Engineering a nanobody against chorismate mutase AroH

The target was AroH from Bacillus subtilis, an enzyme that converts chorismate to prephenate.

Target sequence: MMIRGIRGATTVERDTEEEILQKTKQLLEKIIEENHTKPEDVVQMLLSATPDLHAVFPAKAVRELSGWQYVPVTCMQEMDVTGGLKKCIRVMMTVQTDVPQDQIRHVYLEKVVVLRPDLSLTKNTEL

Starting nanobody: QLQLVETGGGLVKPGGSLRLSCVVSGFTLGTNVMAWVRQAPGKELEWVSTINGITGLSYYEDSVRGRFTISTDNAKNTLYLQMSSLKPEDTAVYYCARVNVYDDGRAYVERPWGQGTQVTVSS

A model of the two together, with the target as the first chain:
Amino acid sequence: MMIRGIRGATTVERDTEEEILQKTKQLLEKIIEENHTKPEDVVQMLLSATPDLHAVFPAKAVRELSGWQYVPVTCMQEMDVTGGLKKCIRVMMTVQTDVPQDQIRHVYLEKVVVLRPDLSLTKNTEL
Amino acid sequence: QLQLVETGGGLVKPGGSLRLSCVVSGFTLGTNVMAWVRQAPGKELEWVSTINGITGLSYYEDSVRGRFTISTDNAKNTLYLQMSSLKPEDTAVYYCARVNVYDDGRAYVERPWGQGTQVTVSS
């Protein structure tokens, strides 16, 4: 058994409680499905939101997951970088697992899908 | 030197069409994430559309989805934004930019931008 971080990110179109909770839950469910995550194996969950999201703590979505009541969850604000992606919700889930680090399935939804962070696209093309 | 030159803006009536072009030098479009962003007077910078040069996937903000099309011509190292059904709310200076993407999914539009191209939609 090893300790691993699982990343995820999604976006919303509107700053509303309904959309924030729906998109956060969708993101968490996809992480759980892709990694076969059990709540008893989760050390902690950190959720962040960009400063333009005000309607609700995304952590409230965890209450919609049956069996997750003992998982510690903390919300935080993402740095407000000029020109940065807006209306974004991110997760870092720390889990106990046998999965090797390079086989963890990070999940990117909505607008983040186009960015493909899994491909390390920040490396400029060198010709 | 990294250079981006936007052209194709102008004055158009509501319902009209324009095609914006962005000629890029200093890097290859086809292996980068690119975006069109816009800024109206007194407003914050707004992302309009994004294209991943590697995967070909594109994304549109709700306000323009179905009306705008982002595309590239890799042979000319040129990014396009085809705009149709233009509305007064689309009035802004439009910029093309490279997007820096981090492995945690954070992203921002990278400077330098070009000078931009003005789009004005007015009766």

All structures and binding outcomes here were predicted by computer, and none was measured. Residues are numbered sequentially along each chain, without an antibody numbering scheme.

The site combined the target's strand arginines R7 and R90, a loop from V81 to K87, and a largely hydrophobic stretch from K111 to L121. The starting binder's CDR3 reached both arginines and formed backbone hydrogen bonds with the loop, while its CDR2 lay against target V114.

1. With I54→K/G105→T/V109→I, the binder was predicted to grip the target far worse. Originally, I54 in CDR2 had rested on target L121, while the CDR3 residues G105 and V109 had hydrogen-bonded through their backbones to target R90 and G83. The variant could not be placed reliably, and no single change could be blamed. The starting design remained the running best.

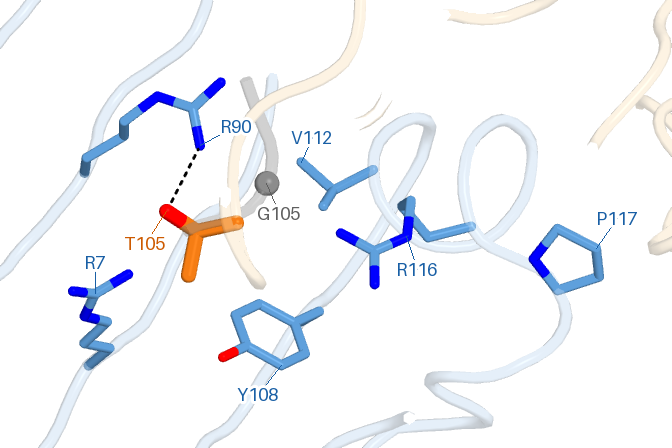
G105→T near target R7, R90 and Y108, with the old side chain gray, the new one orange and target residues blue. Throughout, dashed lines are the polar contacts of just the one model drawn; a bond that most other predictions lack is treated as absent in the text.

2. Introduced into the binder, Y59→D/Y108→S lowered the predicted affinity. Y59 in CDR2 had hydrogen-bonded to target E13 and touched target E110, K111 and V114; aspartate kept only the last two. A short acid probably suited the nearby glutamates poorly. Binder position 108, in CDR3, only grazed the target loop before and after, though its share was not isolated. Both changes were dropped.

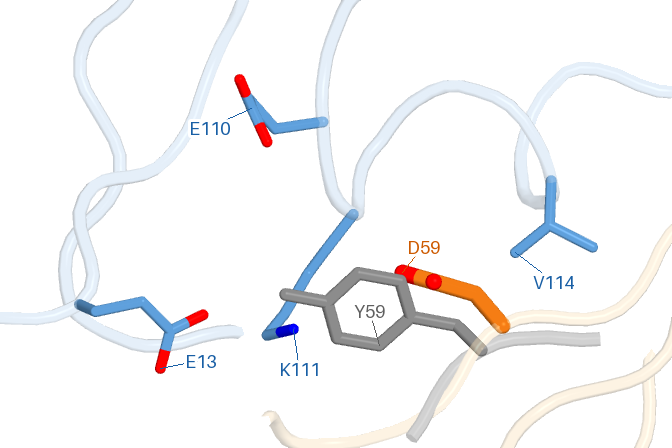
Y59→D with target E13, E110, K111 and V114.

3. The verdict on Y102→L/D104→V/G105→E, all in CDR3, was sharply reduced binding in the model. Y102 had only brushed target P117, but the backbones of D104 and G105 had both bonded to target R90. Removing an acid near target R7 or crowding this turn may have mattered, but no dependable complex emerged to show it. The set was discarded.

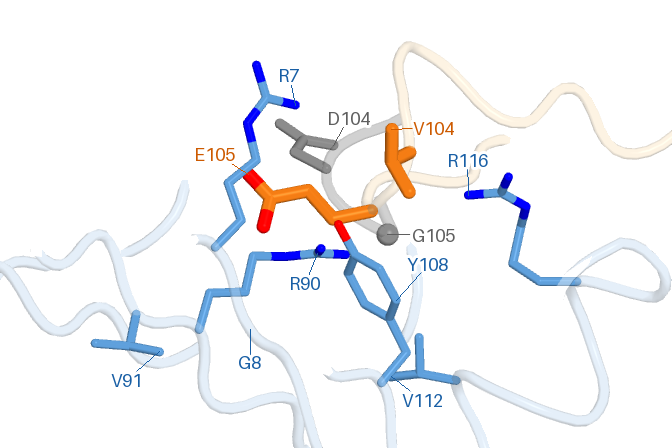
G105→E and D104→V with target R7, R90 and Y108.

4. The next entry, R98→N/V101→L/E110→L in CDR3, was a large predicted regression from the running best and was rejected. Only V101 had made steady contact, with target L115 and P117. Leucine may have fitted badly there, or the two lost charges may have supported the shape of CDR3. Without a settled binding position, the cause stayed open.

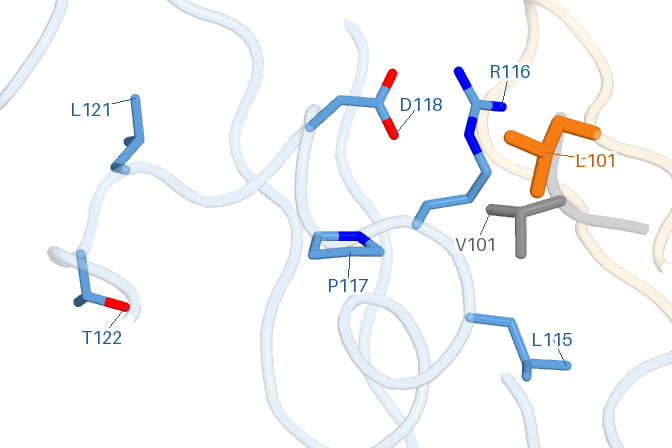
V101→L with target L115, P117 and L121.

5. Due to G105→T/R106→Y in CDR3, the modelled interaction was undermined. G105 had bonded to target R90, and R106 had lain against target E78 and R90. The variant had no trustworthy placement from which to read new contacts, and the starting design stood.

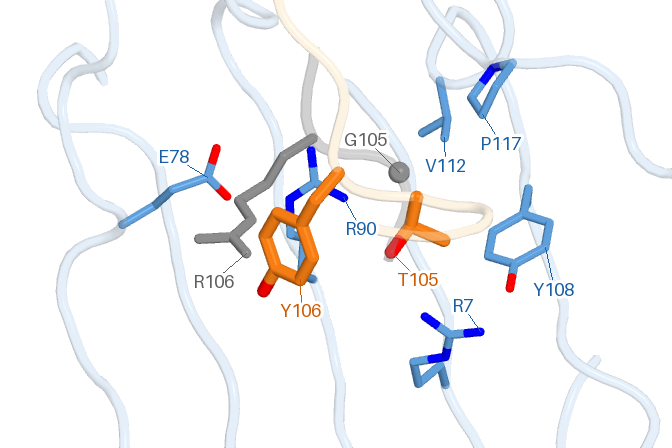
G105→T/R106→Y with target E78, R90 and Y108.

6. With I54→K/G105→T/R106→Y, the binder was predicted to grip better and became the running best. T105 kept the backbone bond to target R90, added a side-chain hydrogen bond to it, and nestled against target Y108 and V112, using both the polar and nonpolar sides of threonine. Y106 still lay against target E78 and R90, plausibly without the repulsion between two arginines. Binder D104 also gained a salt bridge to target R7 and a hydrogen bond to target Y108. Only I54→K separated this design from step 5, so lysine mattered in this combination, although its faint contact with target D118 did not explain why.

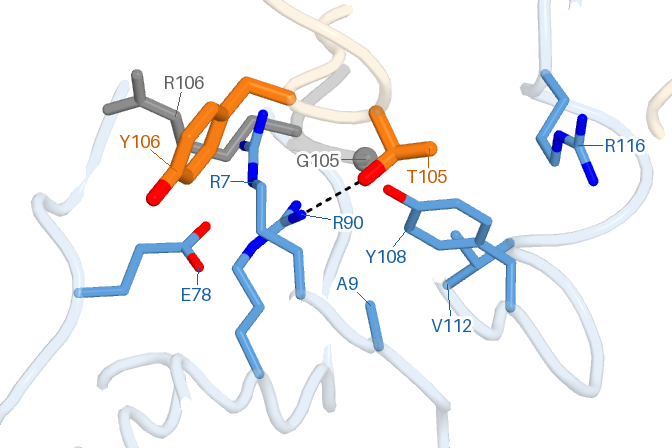
G105→T/R106→Y with target R7, E78, R90, Y108 and V112.

7. Introduced into CDR3, Y108→E/V109→I improved the computed affinity and was carried forward. Glutamate only skimmed target V81, where tyrosine had rested, and I109 traded a backbone bond to target G83 for packing against T82 and G83. The whole binder shifted: its framework W47 moved from target G84 and L85 to G83 and K86, and its V33 reached target P117. The gain may have come from this reseating, and neither change could be credited alone.

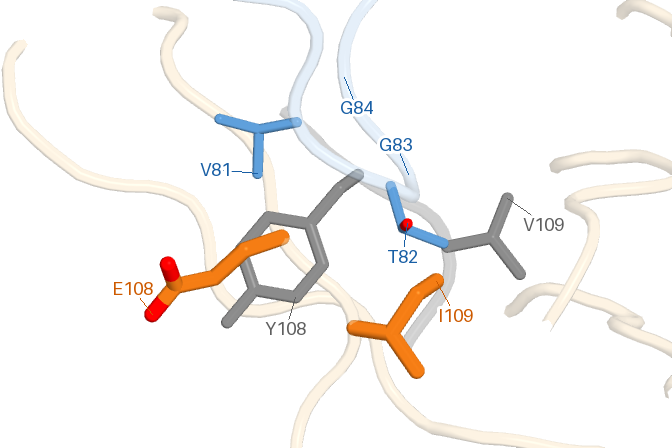
Y108→E/V109→I with target V81, T82, G83 and G84.

8. For A107→P, the verdict was greatly reduced predicted binding, and alanine stayed. This CDR3 residue had sat against target L115. Proline restricts the backbone and removes its amide hydrogen, which may have distorted CDR3; no convincing bound arrangement was found.

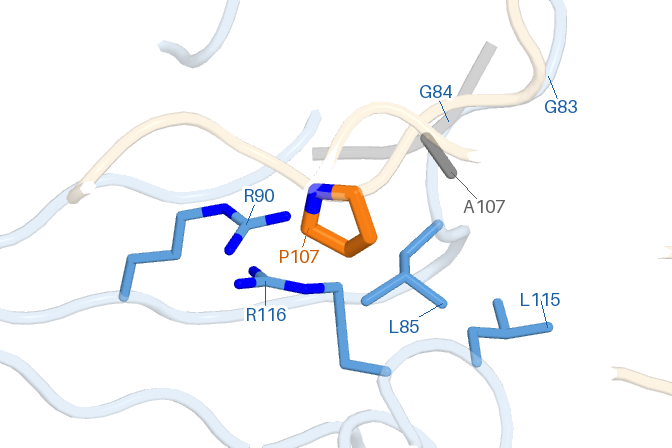
A107→P with target G84, L85 and L115.

9. The entry D104→T/E108→Y fell far below the running best in predicted binding and was set aside. D104 had hydrogen-bonded to and leaned on target Y108, whereas binder E108 had hardly met the target. Losing the acid in an arginine-rich region was a plausible cause, but the paired changes and uncertain structure left this unproven.

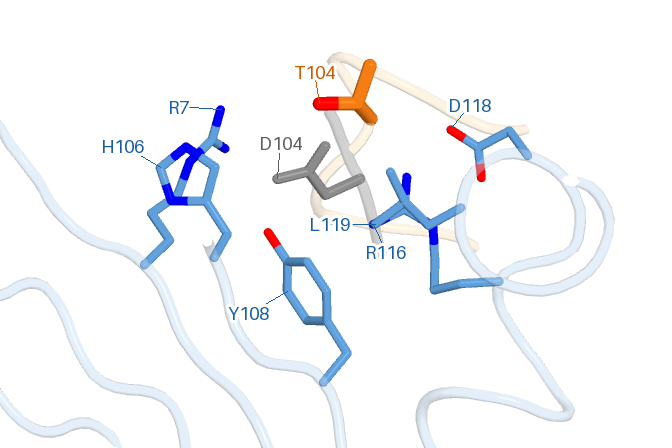
D104→T with target R7, Y108 and R116.

10. Due to V33→R in CDR1, the predicted interaction was severely undermined, and valine was retained. It had fitted against target L115 and P117, a nonpolar patch that probably could not accommodate a long, charged side chain. The variant found no reliable seat.

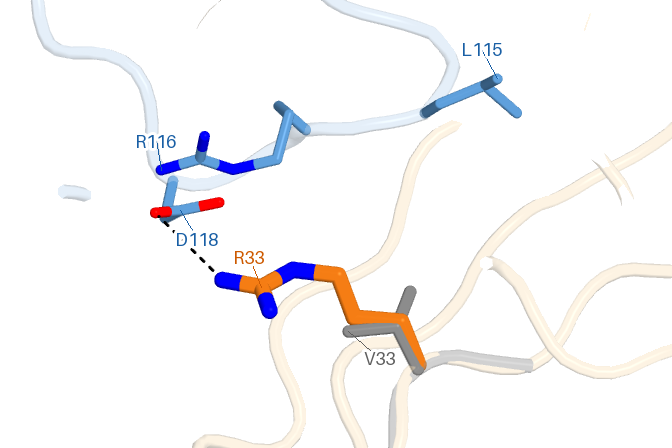
V33→R with target L115, R116 and D118, the old binder laid onto the new pose.

11. With N100→K in CDR3, the binder was expected to grip slightly better, and the change was kept. Neither residue made steady contact with the target, so the contacts did not explain this small gain.

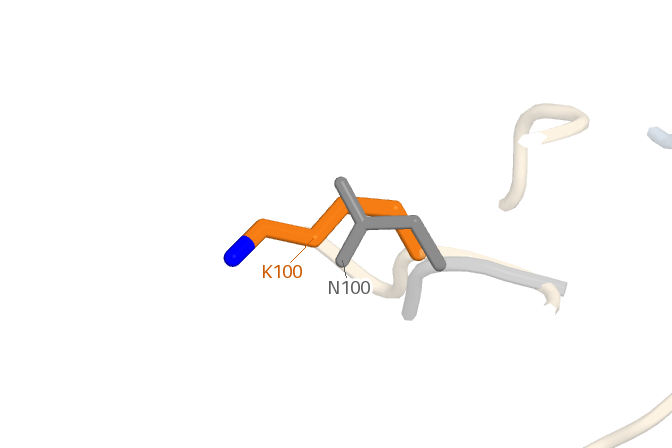
N100→K, with no target residue close enough to be drawn.

12. Introduced together, Y59→W/D103→Q/T105→Q compromised the predicted affinity and were not kept. W59 touched target K111 but lost L85 and V114. In CDR3, Q103 replaced the salt bridge to target R7 with a neutral hydrogen bond, and Q105 lost the side-chain bond to target R90 and the contact with V112. Binder N52 also let go of target V114. Any of these losses could have contributed.

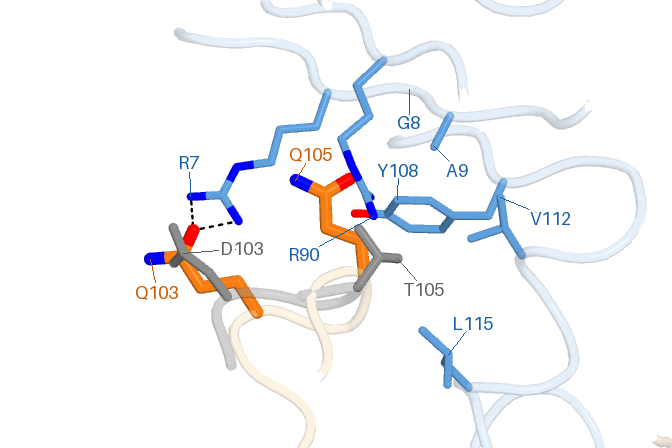
T105→Q and D103→Q with target R7, R90, Y108 and V112.

13. The verdict on Y106→R was much weaker modelled binding, with no well-defined complex, so tyrosine stayed. This single reversal showed its value in the running best. Its ring had rested on target R90, where arginine probably brought like charges together. The variant in step 1 had also paired T105 with R106.

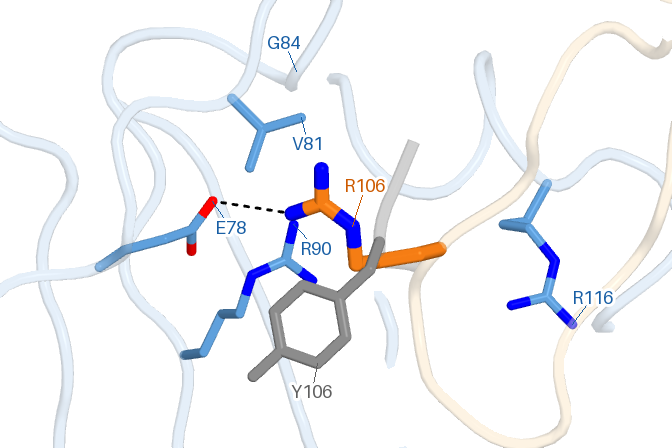
Y106→R with target E78 and R90.

14. The entry K54→I/I109→V was a predicted regression from the running best. I54 met target L119, where K54 had met P117 and L121. V109 gained a backbone bond to target T82 but lost G83, and binder V33 left target L115 and P117. Poorer coverage around P117 may have outweighed the new contacts. Neither reversal was adopted.

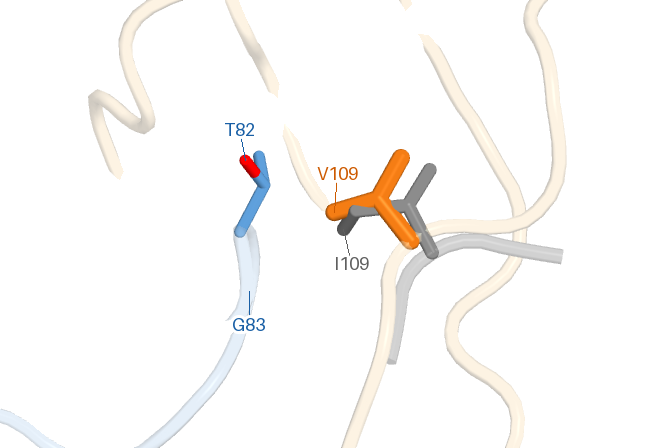
I109→V with target T82 and G83.

15. Due to T105→G, the computed interaction was weakened, and threonine was retained. Glycine preserved the backbone bond to target R90 but lost the side-chain bond and the packing on target Y108 and V112. Binder V33 again left its patch. This isolated change suggested that threonine's side chain helped seat the binder.

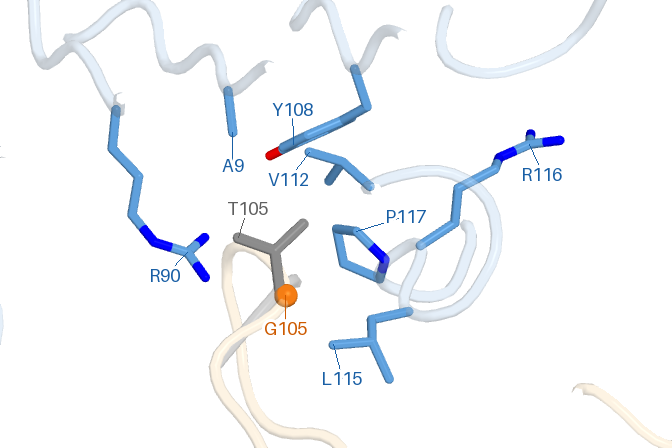
T105→G with target R90, Y108 and V112.

16. With A107→S, the binder was predicted to grip worse, and the change was dropped. Serine still touched target L115 and added hydrogen bonds to the backbone of target G83 and G84, while binder W47 lost contact with G83. The new bonds may not have repaid the cost of taking a hydroxyl out of water.

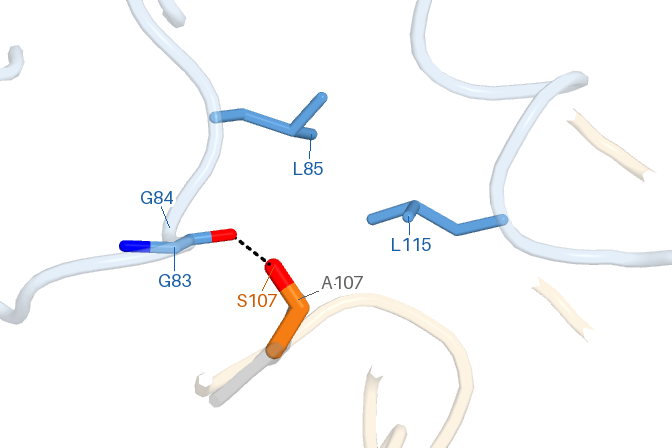
A107→S with target G83, G84 and L115.

17. Introduced into the binder, T105→G/E108→Y gave a lower expected affinity and was rejected. G105 again kept only its backbone bond to target R90, and binder Y108 made no lasting contact. K54 gained a salt bridge to target D118, but D103 lost its bridge to target R7 and V33 lost its packing. The result agreed with step 15 and left the role of binder position 108 unresolved.

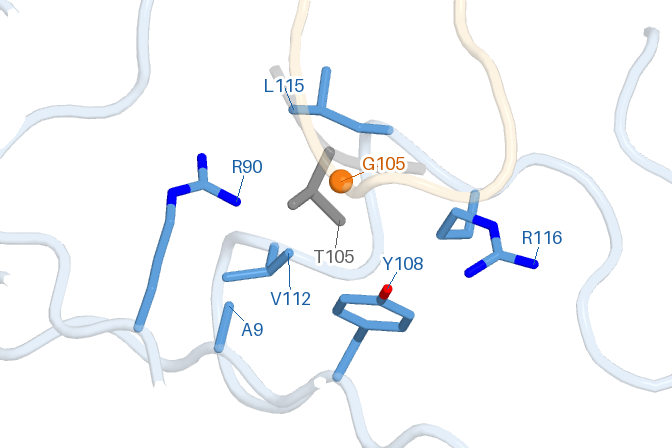
T105→G with target A9, R90, Y108 and V112.

The best design overall came from step 11 and carried I54→K/N100→K/G105→T/R106→Y/Y108→E/V109→I. It was predicted to bind far better than the start, with moderate confidence in the modelled interface.

Final nanobody: QLQLVETGGGLVKPGGSLRLSCVVSGFTLGTNVMAWVRQAPGKELEWVSTINGKTGLSYYEDSVRGRFTISTDNAKNTLYLQMSSLKPEDTAVYYCARVKVYDDTYAEIERPWGQGTQVTVSS

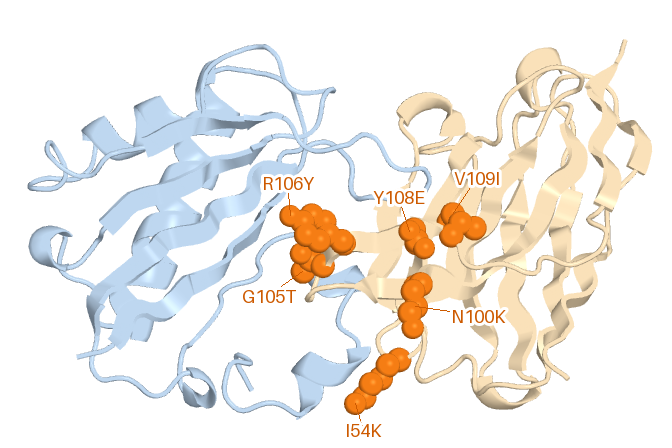
The final complex, target pale blue and binder pale orange, with side chains that differ from the start as orange spheres.

The predictions favored a CDR3 matched to the target's arginines: acids at binder positions 103 and 104 facing target R7 and R116, threonine at 105 bonding to R90, and tyrosine at 106 lying against it. They also favored small nonpolar residues at binder positions 33, 101 and 107 around target L115, with binder N52 and Y59 holding target V114. In the binder, K54 helped alongside T105 and Y106, E108 and I109 helped as a pair beside the target loop, and K100 added a little.

The predictions disfavored arginine at binder position 33, a return to arginine at 106 or glycine at 105, and proline or serine at 107. Replacing binder Y59, D103 or D104 also fared poorly, though only in combined changes. Extra hydrogen bonds did not ensure better predicted binding, and the value of a change depended on the others that came with it.